Antibody Fv against a RelE/ParE family toxin

The target is a type II toxin-antitoxin system RelE/ParE family toxin from the Bacteroidota/Chlorobiota group.

Target sequence: MLKVYLSPLAEKKLSLLLEFIEQQWAKKERDEFLQKVLNAFKRVATHPESCPKSDTFPNLFKCVVSKQTSFFYRFNSEELEIITVFDNRQDPHKIDSDIKKYFSQ

Starting design, HC then LC, each numbered sequentially from its first residue: VH: QVQLVQSGAEVKKPGASVKLSCKASGFTFNRYSISWVRQAPGQGLEWMGEIELKDGETNYAQKFQGRVTITADTSTSTAYMELSSLRSEDTAVYYCARIPYLRLDFSGDSSEDGQDSWGQGTLVTVSS VL: DIQMTQSPSSLSASVGDKVTITCHASQGVSIFLAWYQQKPGKAPKPLIYANSNLQSGVPSRFSGGGSGADYTLTISSLQPEDFATYYCQQRLSSTRTFGQGTKVEIK

Folding the sequences together gives this model.
């Protein structure tokens, strides 16, 4: 099982999603969403090749958590980094732009 | 282990600014942020802000927004915190800490690199 | 900001006692929680990361747990070196916050 690190970009995006969900619904829905995301992180930590590679970013993998939520990650033999977490209905160009900026730095 | 060595104690008058430094020896290429945390005499820990070393992005506690500036110079492995418009209630010990990216260790293994490292603290006294 | 409220604010205990400290979050923080130990005149020492993981070199008598909005630090058998102040910190939001601290004193 690989050690999982949450990038600053992913941390920020997850925090914003949690805040949005709690405002739109309630604390219970927020907590259930967070648990679902963390379970998906645990799954890829155990089976890092279980999600398909990204067509746009060949060194990244894309995992679908739910109809609404996905994340990008990368890994090596020791660790796995969660790059970003996003709502599937977001503008794909914005998601791609955030990832490009993260790696250009 | 990484050591963080902070600059020496400061005595300031109200209205002045202070700029503290925090030098990491044994700095690694692992992904980290530098946080600044203060503690007034007899009080608890208060998070002030942090800088992400990858891109220089900062986050500040709302209480300090507009008065605090955190910077880093990766070529010297040194972070800085400047607090302006000092008041007597800013009298505190100021700590820096090197924080790894948030770890999600589902295996329970605690033996790896990527632990918090804290400086020794710097006393700043603000008095007239 | 996510507010963290510790209880109790202080406690007295004897060597060998089981001690439980609670941290209540205004919003659930799940695994984005850390615990620190601080002795007078010293920097905080990290104890627990990700709610339940021991930092390197921390004795196994320390454990972290909890879920929802309520998190606990437990010392299964208090030792003389454990008399200190303990802080929780949430790391879910970008504005990290500490609890107000719990002082553990010798009875």
């Amino acid at each position: 099982m690989l050690k999982v690190y949450l990038s600053p970009l992913a941390e920020k995006k997850l925090s914003l999603l949690l805040e949005f969900i709690e405002q739109q619904w309630a604390k219970k829905e927020r907590d259930e969403f967070l648990q679902k995301v963390l379970n998906a992180f645990k799954r890829v930590a155990t089976h890092p090749e279980s999600c398909p590679k990204s067509d746009t970013f060949p060194n990244l993998f894309k995992c679908v958590v739910s109809k609404q939520t996905s994340f990008f990650y990368r890994f090596n033999s020791e660790e796995l980094e969660i790059i970003t977490v996003f709502d599937n209905r977001q503008d794909p160009h914005k998601i791609d732009s955030d990832i490009k900026k993260y790696f250009s730095q | 282990q990484v050591q963080l060595v902070q600059s020496g104690a400061e005595v300031k008058k109200p209205g002045a600014s202070v700029k503290l430094s925090c030098k990491a020896s044994g700095f690694t290429f692992n992904r980290y942020s530098i946080s600044w945390v203060r503690q007034a005499p007899g009080q608890g820990l208060e998070w002030m802000g942090e800088i992400e070393l990858k891109d220089g992005e900062t986050n500040y506690a709302q209480k300090f927004q507009g008065r605090v500036t955190i910077t880093a110079d990766t070529s010297t492995s040194t972070a800085y915190m400047e607090l302006s418009s000092l008041r007597s209630e800013d009298t505190a010990v100021y700590y820096c800490a090197r924080i790894p990216y948030l770890r999600l260790d589902f295996s329970g293994d605690s033996s790896e690199d990527g632990q918090d490292s804290w400086g020794q603290g710097t006393l700043v006294t603000v008095s007239s | 900001d996510i507010q963290m409220t510790q209880s109790p604010s202080s406690l007295s205990a004897s060597v060998g006692d089981k001690v439980t400290i609670t941290c209540h979050a205004s919003q659930g923080v799940s695994i984005f929680l850390a615990w620190y130990q601080q002795k007078p005149g010293k920097a905080p020492k990290p104890l627990i990361y990700a709610n339940s993981n021991l930092q390197s070199g921390v004795p196994s008598r320390f454990s972290g747990g909890g879920s929802g909005a309520d998190y606990t630090l437990t010392i299964s058998s208090l030792q003389p070196e454990d008399f200190a102040t303990y802080y929780c910190q949430q790391r879910l939001s970008s504005t990290r916050t500490f609890g107000q601290g719990t002082k553990v004193e010798i009875k």

Everything below, poses and rankings alike, is an in silico prediction taken from a model's view of the interface; nothing here has been measured.

The first candidate makes one change to the starting design, HC Lys54Ala, and it underperforms that parent in silico. Lys54 sits in CDR-H2, where its side chain lies against the target's Tyr102 and hydrogen-bonds to the backbone of the target's Gln105. Ala54 holds no lasting contact with the target, and LC Ser30 also loses its contact with the target's Leu34. The likely reason is size and polarity: alanine is too short to reach these partners and has no amine to offer. The parent keeps Lys54.

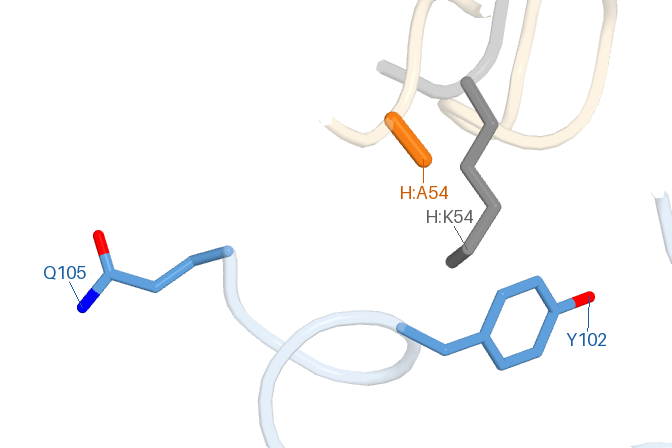
HC Lys54Ala, with the old side chain in gray, the new one in orange and the target's Tyr102 and Gln105 in blue. Here and below, any dashes link polar atoms that lie close in one sampled model; only those that persist from model to model count as bonds in the text.

Next comes HC Tyr101Asp + HC Ser107Val + LC Phe32Val, which is far less likely to bind than the parent, by the model. In the parent, HC Tyr101 in CDR-H3 rests on the target's Tyr5, Ser7 and Pro8, while LC Phe32 in CDR-L1 covers the target's Leu6, Leu14 and Leu38. HC Ser107 only grazes the target's Met1. The model cannot place any of the three new residues with confidence. Replacing two aromatic side chains with a charged one and a smaller one probably suits this largely nonpolar surface poorly, though the trio does not show which change costs most.

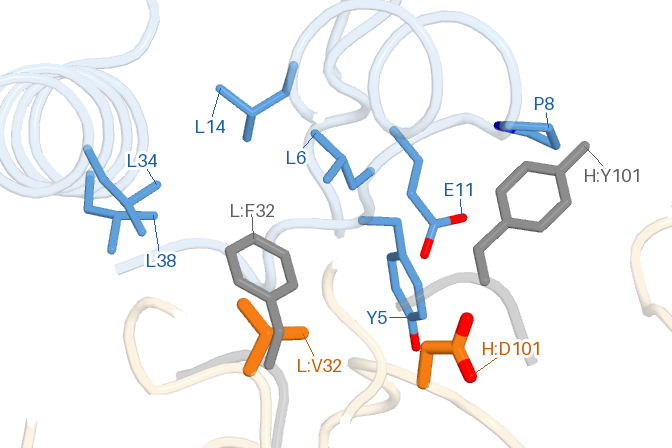
HC Tyr101Asp and LC Phe32Val laid onto the earlier design's pose, with the target's Tyr5, Leu6, Pro8, Glu11, Leu14, Leu34 and Leu38.

HC Arg31Lys + HC Glu57Asp + HC Tyr101Pro outperforms the parent in silico and becomes the new parent. Arg31, in CDR-H1, gives up a salt bridge with the target's Glu79, and Lys31 finds no steady replacement. In CDR-H2, Asp57 keeps the salt bridge that Glu57 made with the target's Lys12, as expected when one acid replaces another. Pro101 still touches the target's Tyr5 but no longer Ser7 or Pro8. Elsewhere, HC Lys54 gains a hydrogen bond to the backbone of the target's Tyr102, and HC Leu102 now also contacts the target's Glu11. HC Phe106 lets go of the target's Met1, and LC Phe32 of its Leu14. The gain belongs to the set, since no candidate separates the three.

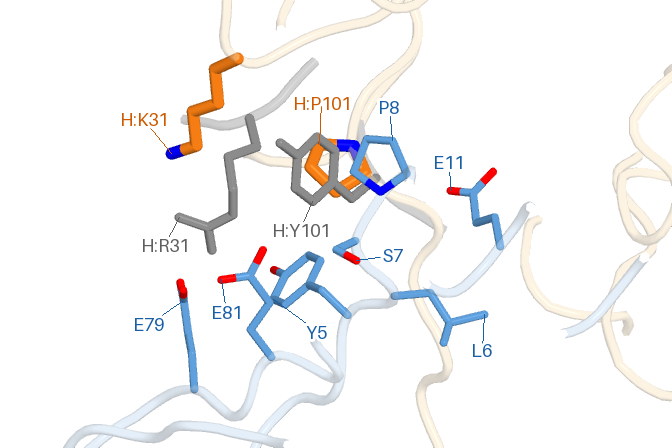
HC Tyr101Pro and HC Arg31Lys, with the target's Tyr5, Leu6, Ser7, Pro8, Glu11, Glu79 and Glu81.

LC Ser30Asp performs on a par with the parent in silico, so the parent stands. Ser30, in CDR-L1, sits against the target's Leu34; Asp30 reaches both Leu34 and Leu38. Nearby, LC Ser26 gains a backbone hydrogen bond to the target's Lys27, and LC Gln27 one to Glu22, while LC Ile31 loses its contact with Leu38. An acid gains little from leucine neighbors, so the new polar contacts and the lost nonpolar one may roughly cancel.

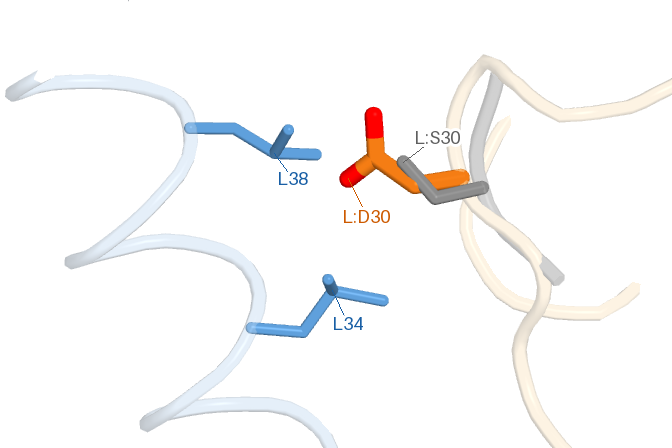
LC Ser30Asp beside the target's Leu34 and Leu38.

HC Glu52Asp + HC Arg103Pro + LC Leu92Arg is less likely to bind than the parent, by the model. HC Glu52, in CDR-H2, lies on the target's Pro8, and the shorter Asp52 only brushes it. In CDR-H3, Arg103 sits on the target's Tyr5, whereas Pro103 makes only marginal contact with Val4 and Tyr5. LC Leu92, in CDR-L3, covers the target's Leu18; Arg92 gives that up and makes a backbone hydrogen bond to Ser15. LC Arg91 does gain a salt bridge with the target's Glu11, but HC Leu102 loses its contacts there. Weaker packing is a plausible cause, with the blame shared among three changes.

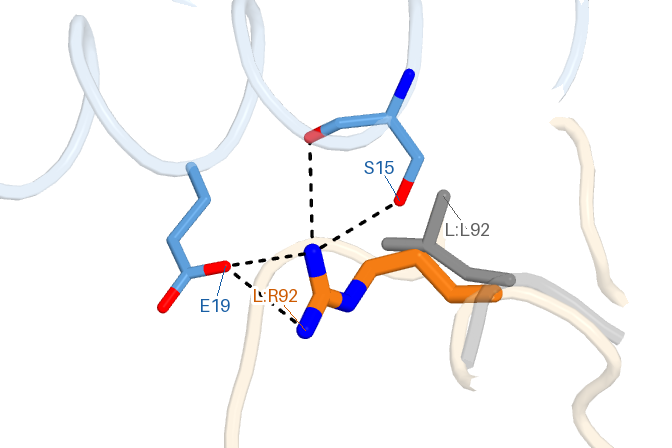
LC Leu92Arg, with the old binder laid onto the new pose, near the target's Ser15 and Glu19.

HC Arg103His, tried alone, underperforms the parent in silico. Arg103 rests on the target's Tyr5 and lies close to Lys3, a pairing of like charges that looks unfavorable on paper. His103 still rests on Tyr5 and should carry less positive charge, yet the prediction falls. The contacts do not explain why, and relieving the apparent clash of charges is evidently not enough to help.

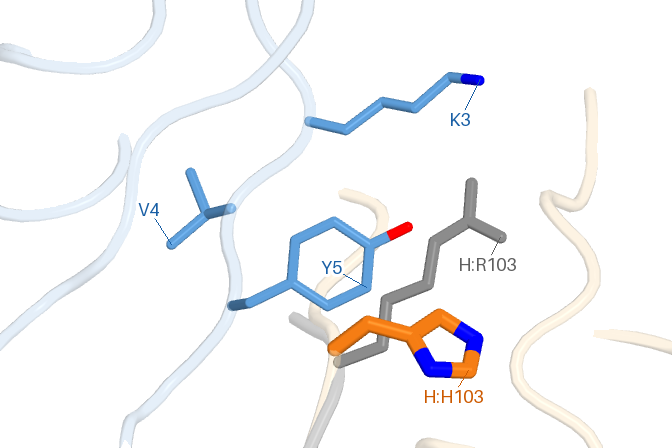
HC Arg103His beside the target's Lys3, Val4 and Tyr5.

HC Arg103Pro, also alone, is far less likely to bind than the parent, by the model. Pro103 keeps the contact with the target's Tyr5, so the listed contacts again fail to account for the drop. Proline is rigid and removes arginine's long, charged side chain, and either loss could matter in the middle of CDR-H3.

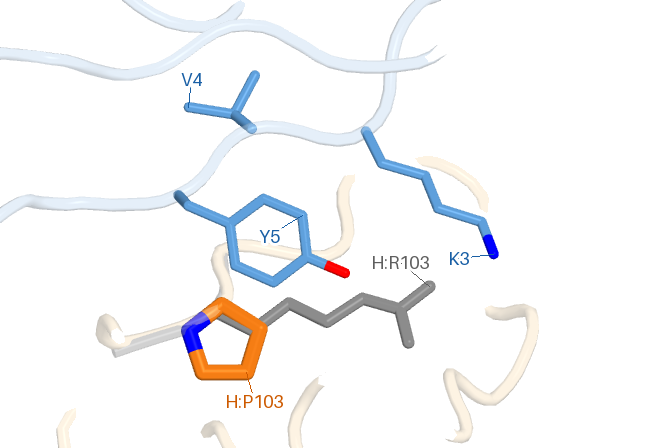
HC Arg103Pro beside the target's Lys3, Val4 and Tyr5.

HC Ser107Met underperforms the parent in silico. Ser107, late in CDR-H3, barely meets the target's Met1, while the larger, nonpolar Met107 lies squarely against it. A fuller contact therefore comes with a worse prediction, and nothing in the contacts says why.

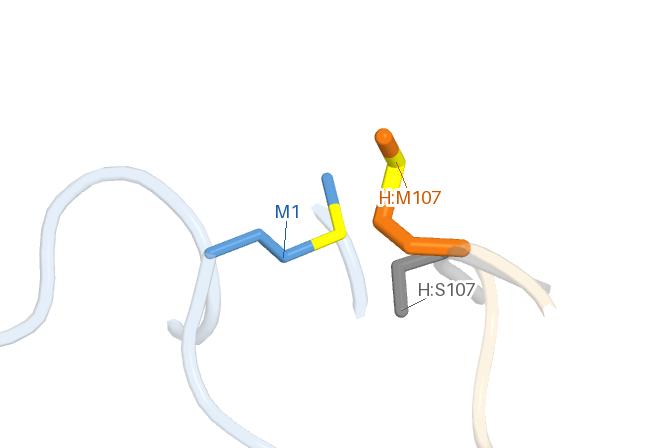
HC Ser107Met beside the target's Met1.

HC Leu102Trp is far less likely to bind than the parent, by the model. Leu102, in CDR-H3, pairs backbone to backbone with the target's Leu6, packs against Leu6 and Glu11, and has a backbone hydrogen bond to Glu11. Trp102 keeps the pairing, the packing and a hydrogen bond to Glu11. With contacts so alike, the best guess is size: the indole may be too bulky to fit here without strain.

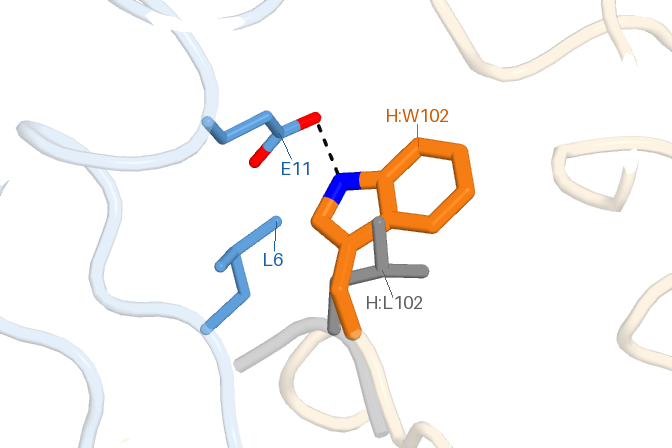
HC Leu102Trp beside the target's Leu6 and Glu11.

HC Leu102Phe outperforms the parent in silico and is carried forward. Phe102 keeps the backbone pairing with the target's Leu6 and the packing on Leu6 and Glu11, though the backbone hydrogen bond to Glu11 is gone. On the light chain, Ser26 gains a backbone hydrogen bond to the target's Lys27, Phe32 regains Leu14, and Arg91 forms a salt bridge with Glu11. Phenylalanine offers a broader nonpolar face than leucine without the bulk of tryptophan, which may be why it suits this spot.

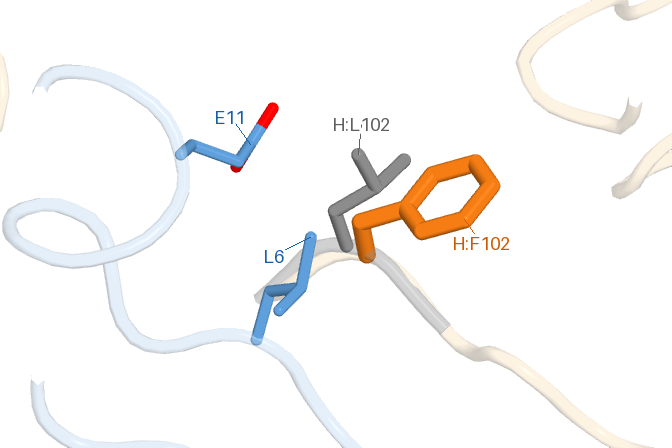
HC Leu102Phe beside the target's Leu6 and Glu11.

LC Ile31Leu leaves the prediction essentially unchanged, and the parent stays as it is. Both side chains, in CDR-L1, rest on the target's Leu38. They are nonpolar isomers of the same size, so an even result is what plain chemistry would suggest.

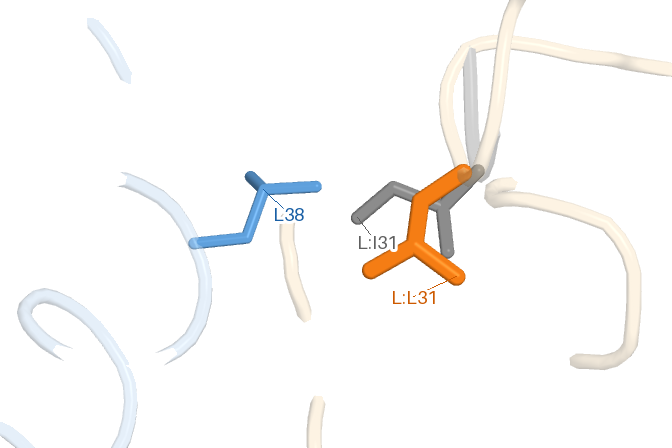
LC Ile31Leu beside the target's Leu38.

HC Pro101Arg + HC Phe102Leu + LC Leu92Arg is far less likely to bind than the parent, by the model. HC Arg101 keeps the target's Tyr5 and adds a salt bridge with Glu79, and HC Leu102 repeats the contacts of Phe102. LC Arg92, however, trades the target's Leu18 and Leu34 for Glu19 and a backbone hydrogen bond to Ser15. The whole pose shifts, and LC Ser26, Gln27 and Gly28 lose their hydrogen bonds to the target's Lys27 and Arg30. Putting a charge where leucine met leucines may contribute, but the three changes cannot be told apart.

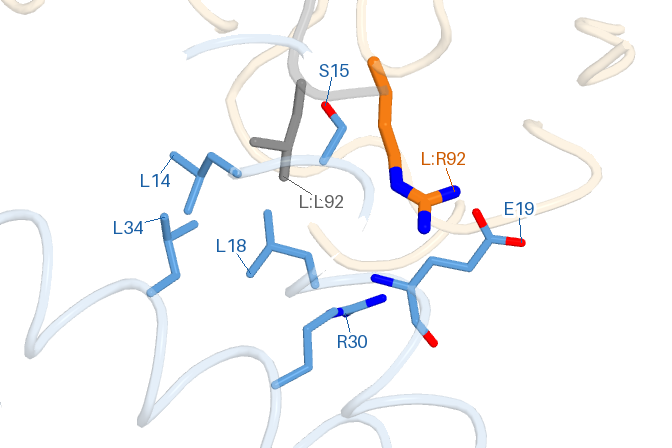
LC Leu92Arg near the target's Leu14, Ser15, Leu18, Glu19, Arg30 and Leu34.

LC Ser94Ile outperforms the parent in silico and becomes the new parent. Ser94, in CDR-L3, hardly touches the target's Ser15, whereas Ile94 packs against Lys12, Ser15 and Leu16. The larger, nonpolar side chain probably buries surface that serine leaves open.

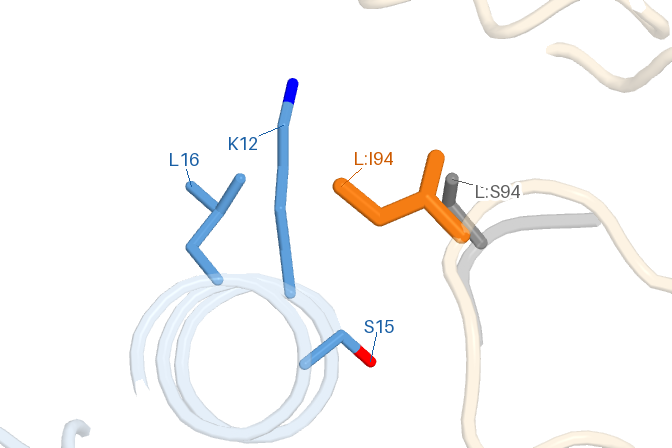
LC Ser94Ile beside the target's Lys12, Ser15 and Leu16.

HC Glu52Ile + HC Phe102Leu + LC Ile94Ser underperforms the parent in silico. HC Ile52 still lies on the target's Pro8. HC Leu102 keeps its pairing with Leu6 and turns its packing to Glu11, where it also makes a backbone hydrogen bond. LC Ser94 gives up the packing on Lys12, Ser15 and Leu16 for a backbone hydrogen bond to Ser15, while LC Arg91 loses its salt bridge with Glu11 and LC Leu92 its backbone hydrogen bond to Ser15. Two of these changes undo ones that helped on their own, which fits the drop, although the share due to Ile52 is unknown.

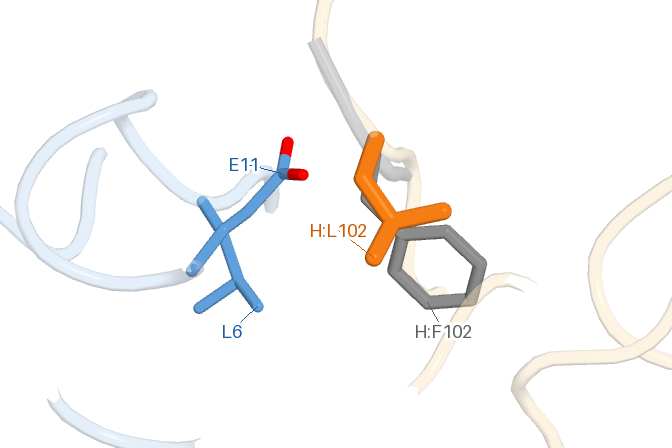
HC Phe102Leu beside the target's Leu6 and Glu11.

HC Leu104Phe comes out level with the parent in silico, so nothing is carried forward. Leu104, in CDR-H3, pairs backbone to backbone with the target's Val4 and packs on Val4, Leu6 and Phe41. Phe104 keeps all of this except the contact with Leu6. Both side chains are nonpolar, and this greasy patch seems to accept either.

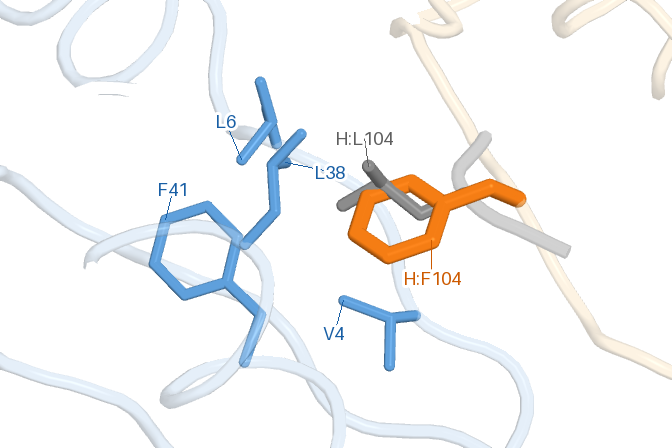
HC Leu104Phe beside the target's Val4, Leu6, Leu38 and Phe41.

HC Asn30Thr + HC Arg103Pro + LC Leu92Arg is far less likely to bind than the parent, by the model. HC Asn30, in CDR-H1, only skims the target's Gln105, and Thr30 has no steady contact. HC Pro103 again touches Val4 and Tyr5 only lightly. LC Arg92 keeps the backbone hydrogen bond to Ser15 and the contact with Leu18, but loses Leu34 and sits near the target's Arg30, where like charges should repel. LC Ser26 and Gln27 also lose their hydrogen bonds to Lys27 and Arg30. Arg103Pro did badly alone, so it probably contributes; the other two shares stay open.

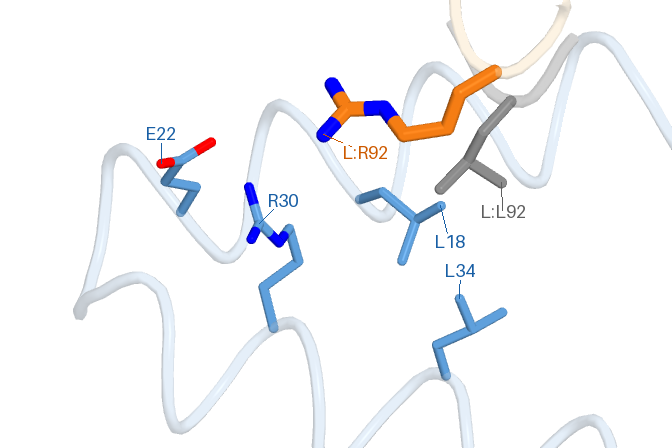
LC Leu92Arg near the target's Leu18, Glu22, Arg30 and Leu34.

The best design is therefore the parent that carries HC Arg31Lys, Glu57Asp, Tyr101Pro and Leu102Phe with LC Ser94Ile. It far outperforms the starting design in silico.

Best design, HC then LC: VH: QVQLVQSGAEVKKPGASVKLSCKASGFTFNKYSISWVRQAPGQGLEWMGEIELKDGDTNYAQKFQGRVTITADTSTSTAYMELSSLRSEDTAVYYCARIPPFRLDFSGDSSEDGQDSWGQGTLVTVSS VL: DIQMTQSPSSLSASVGDKVTITCHASQGVSIFLAWYQQKPGKAPKPLIYANSNLQSGVPSRFSGGGSGADYTLTISSLQPEDFATYYCQQRLSITRTFGQGTKVEIK

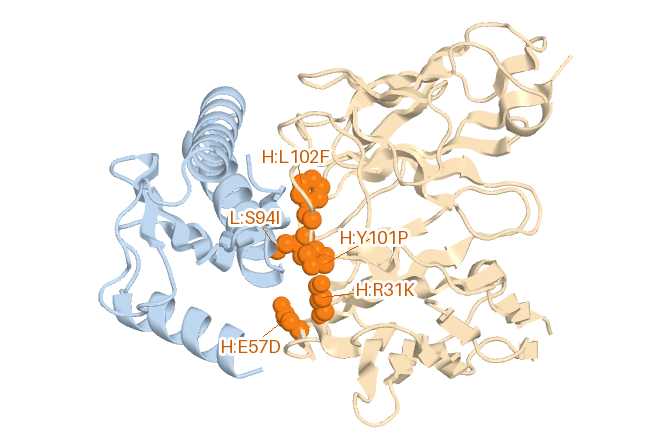
The whole complex, target in pale blue and binder in pale orange, with the side chains that differ from the starting design as orange spheres.

What the predictions favor is a nonpolar core with charged and polar contacts around it. In CDR-H3, position 102 prefers phenylalanine to leucine and does poorly with tryptophan, while 104 takes leucine or phenylalanine equally well. Arginine is worth keeping at 103 despite the nearby target Lys3, since both histidine and proline underperform there, and serine is better than methionine at 107. In CDR-H2, a lysine at 54 serves the target's C-terminal end, and an acid at 57, aspartate or glutamate, can pair with the target's Lys12. On the light chain, isoleucine at 94 is favored over serine, position 31 accepts isoleucine or leucine, and position 30 accepts serine or aspartate. LC Arg91 and Arg96 both form salt bridges with the target's Glu11 in the best design, though neither was varied.

Other lessons are less certain because the changes came in groups. Arginine at LC 92, facing the target's leucines, appears only in candidates that underperform, as do valine at LC 32, aspartate or arginine at HC 101, and aspartate or isoleucine at HC 52. Proline at HC 101 belongs to a successful trio but was never tested alone. The safer course, by these predictions, is to keep LC Leu92 and Phe32 nonpolar, and to avoid proline at HC 103 and excess bulk at HC 102.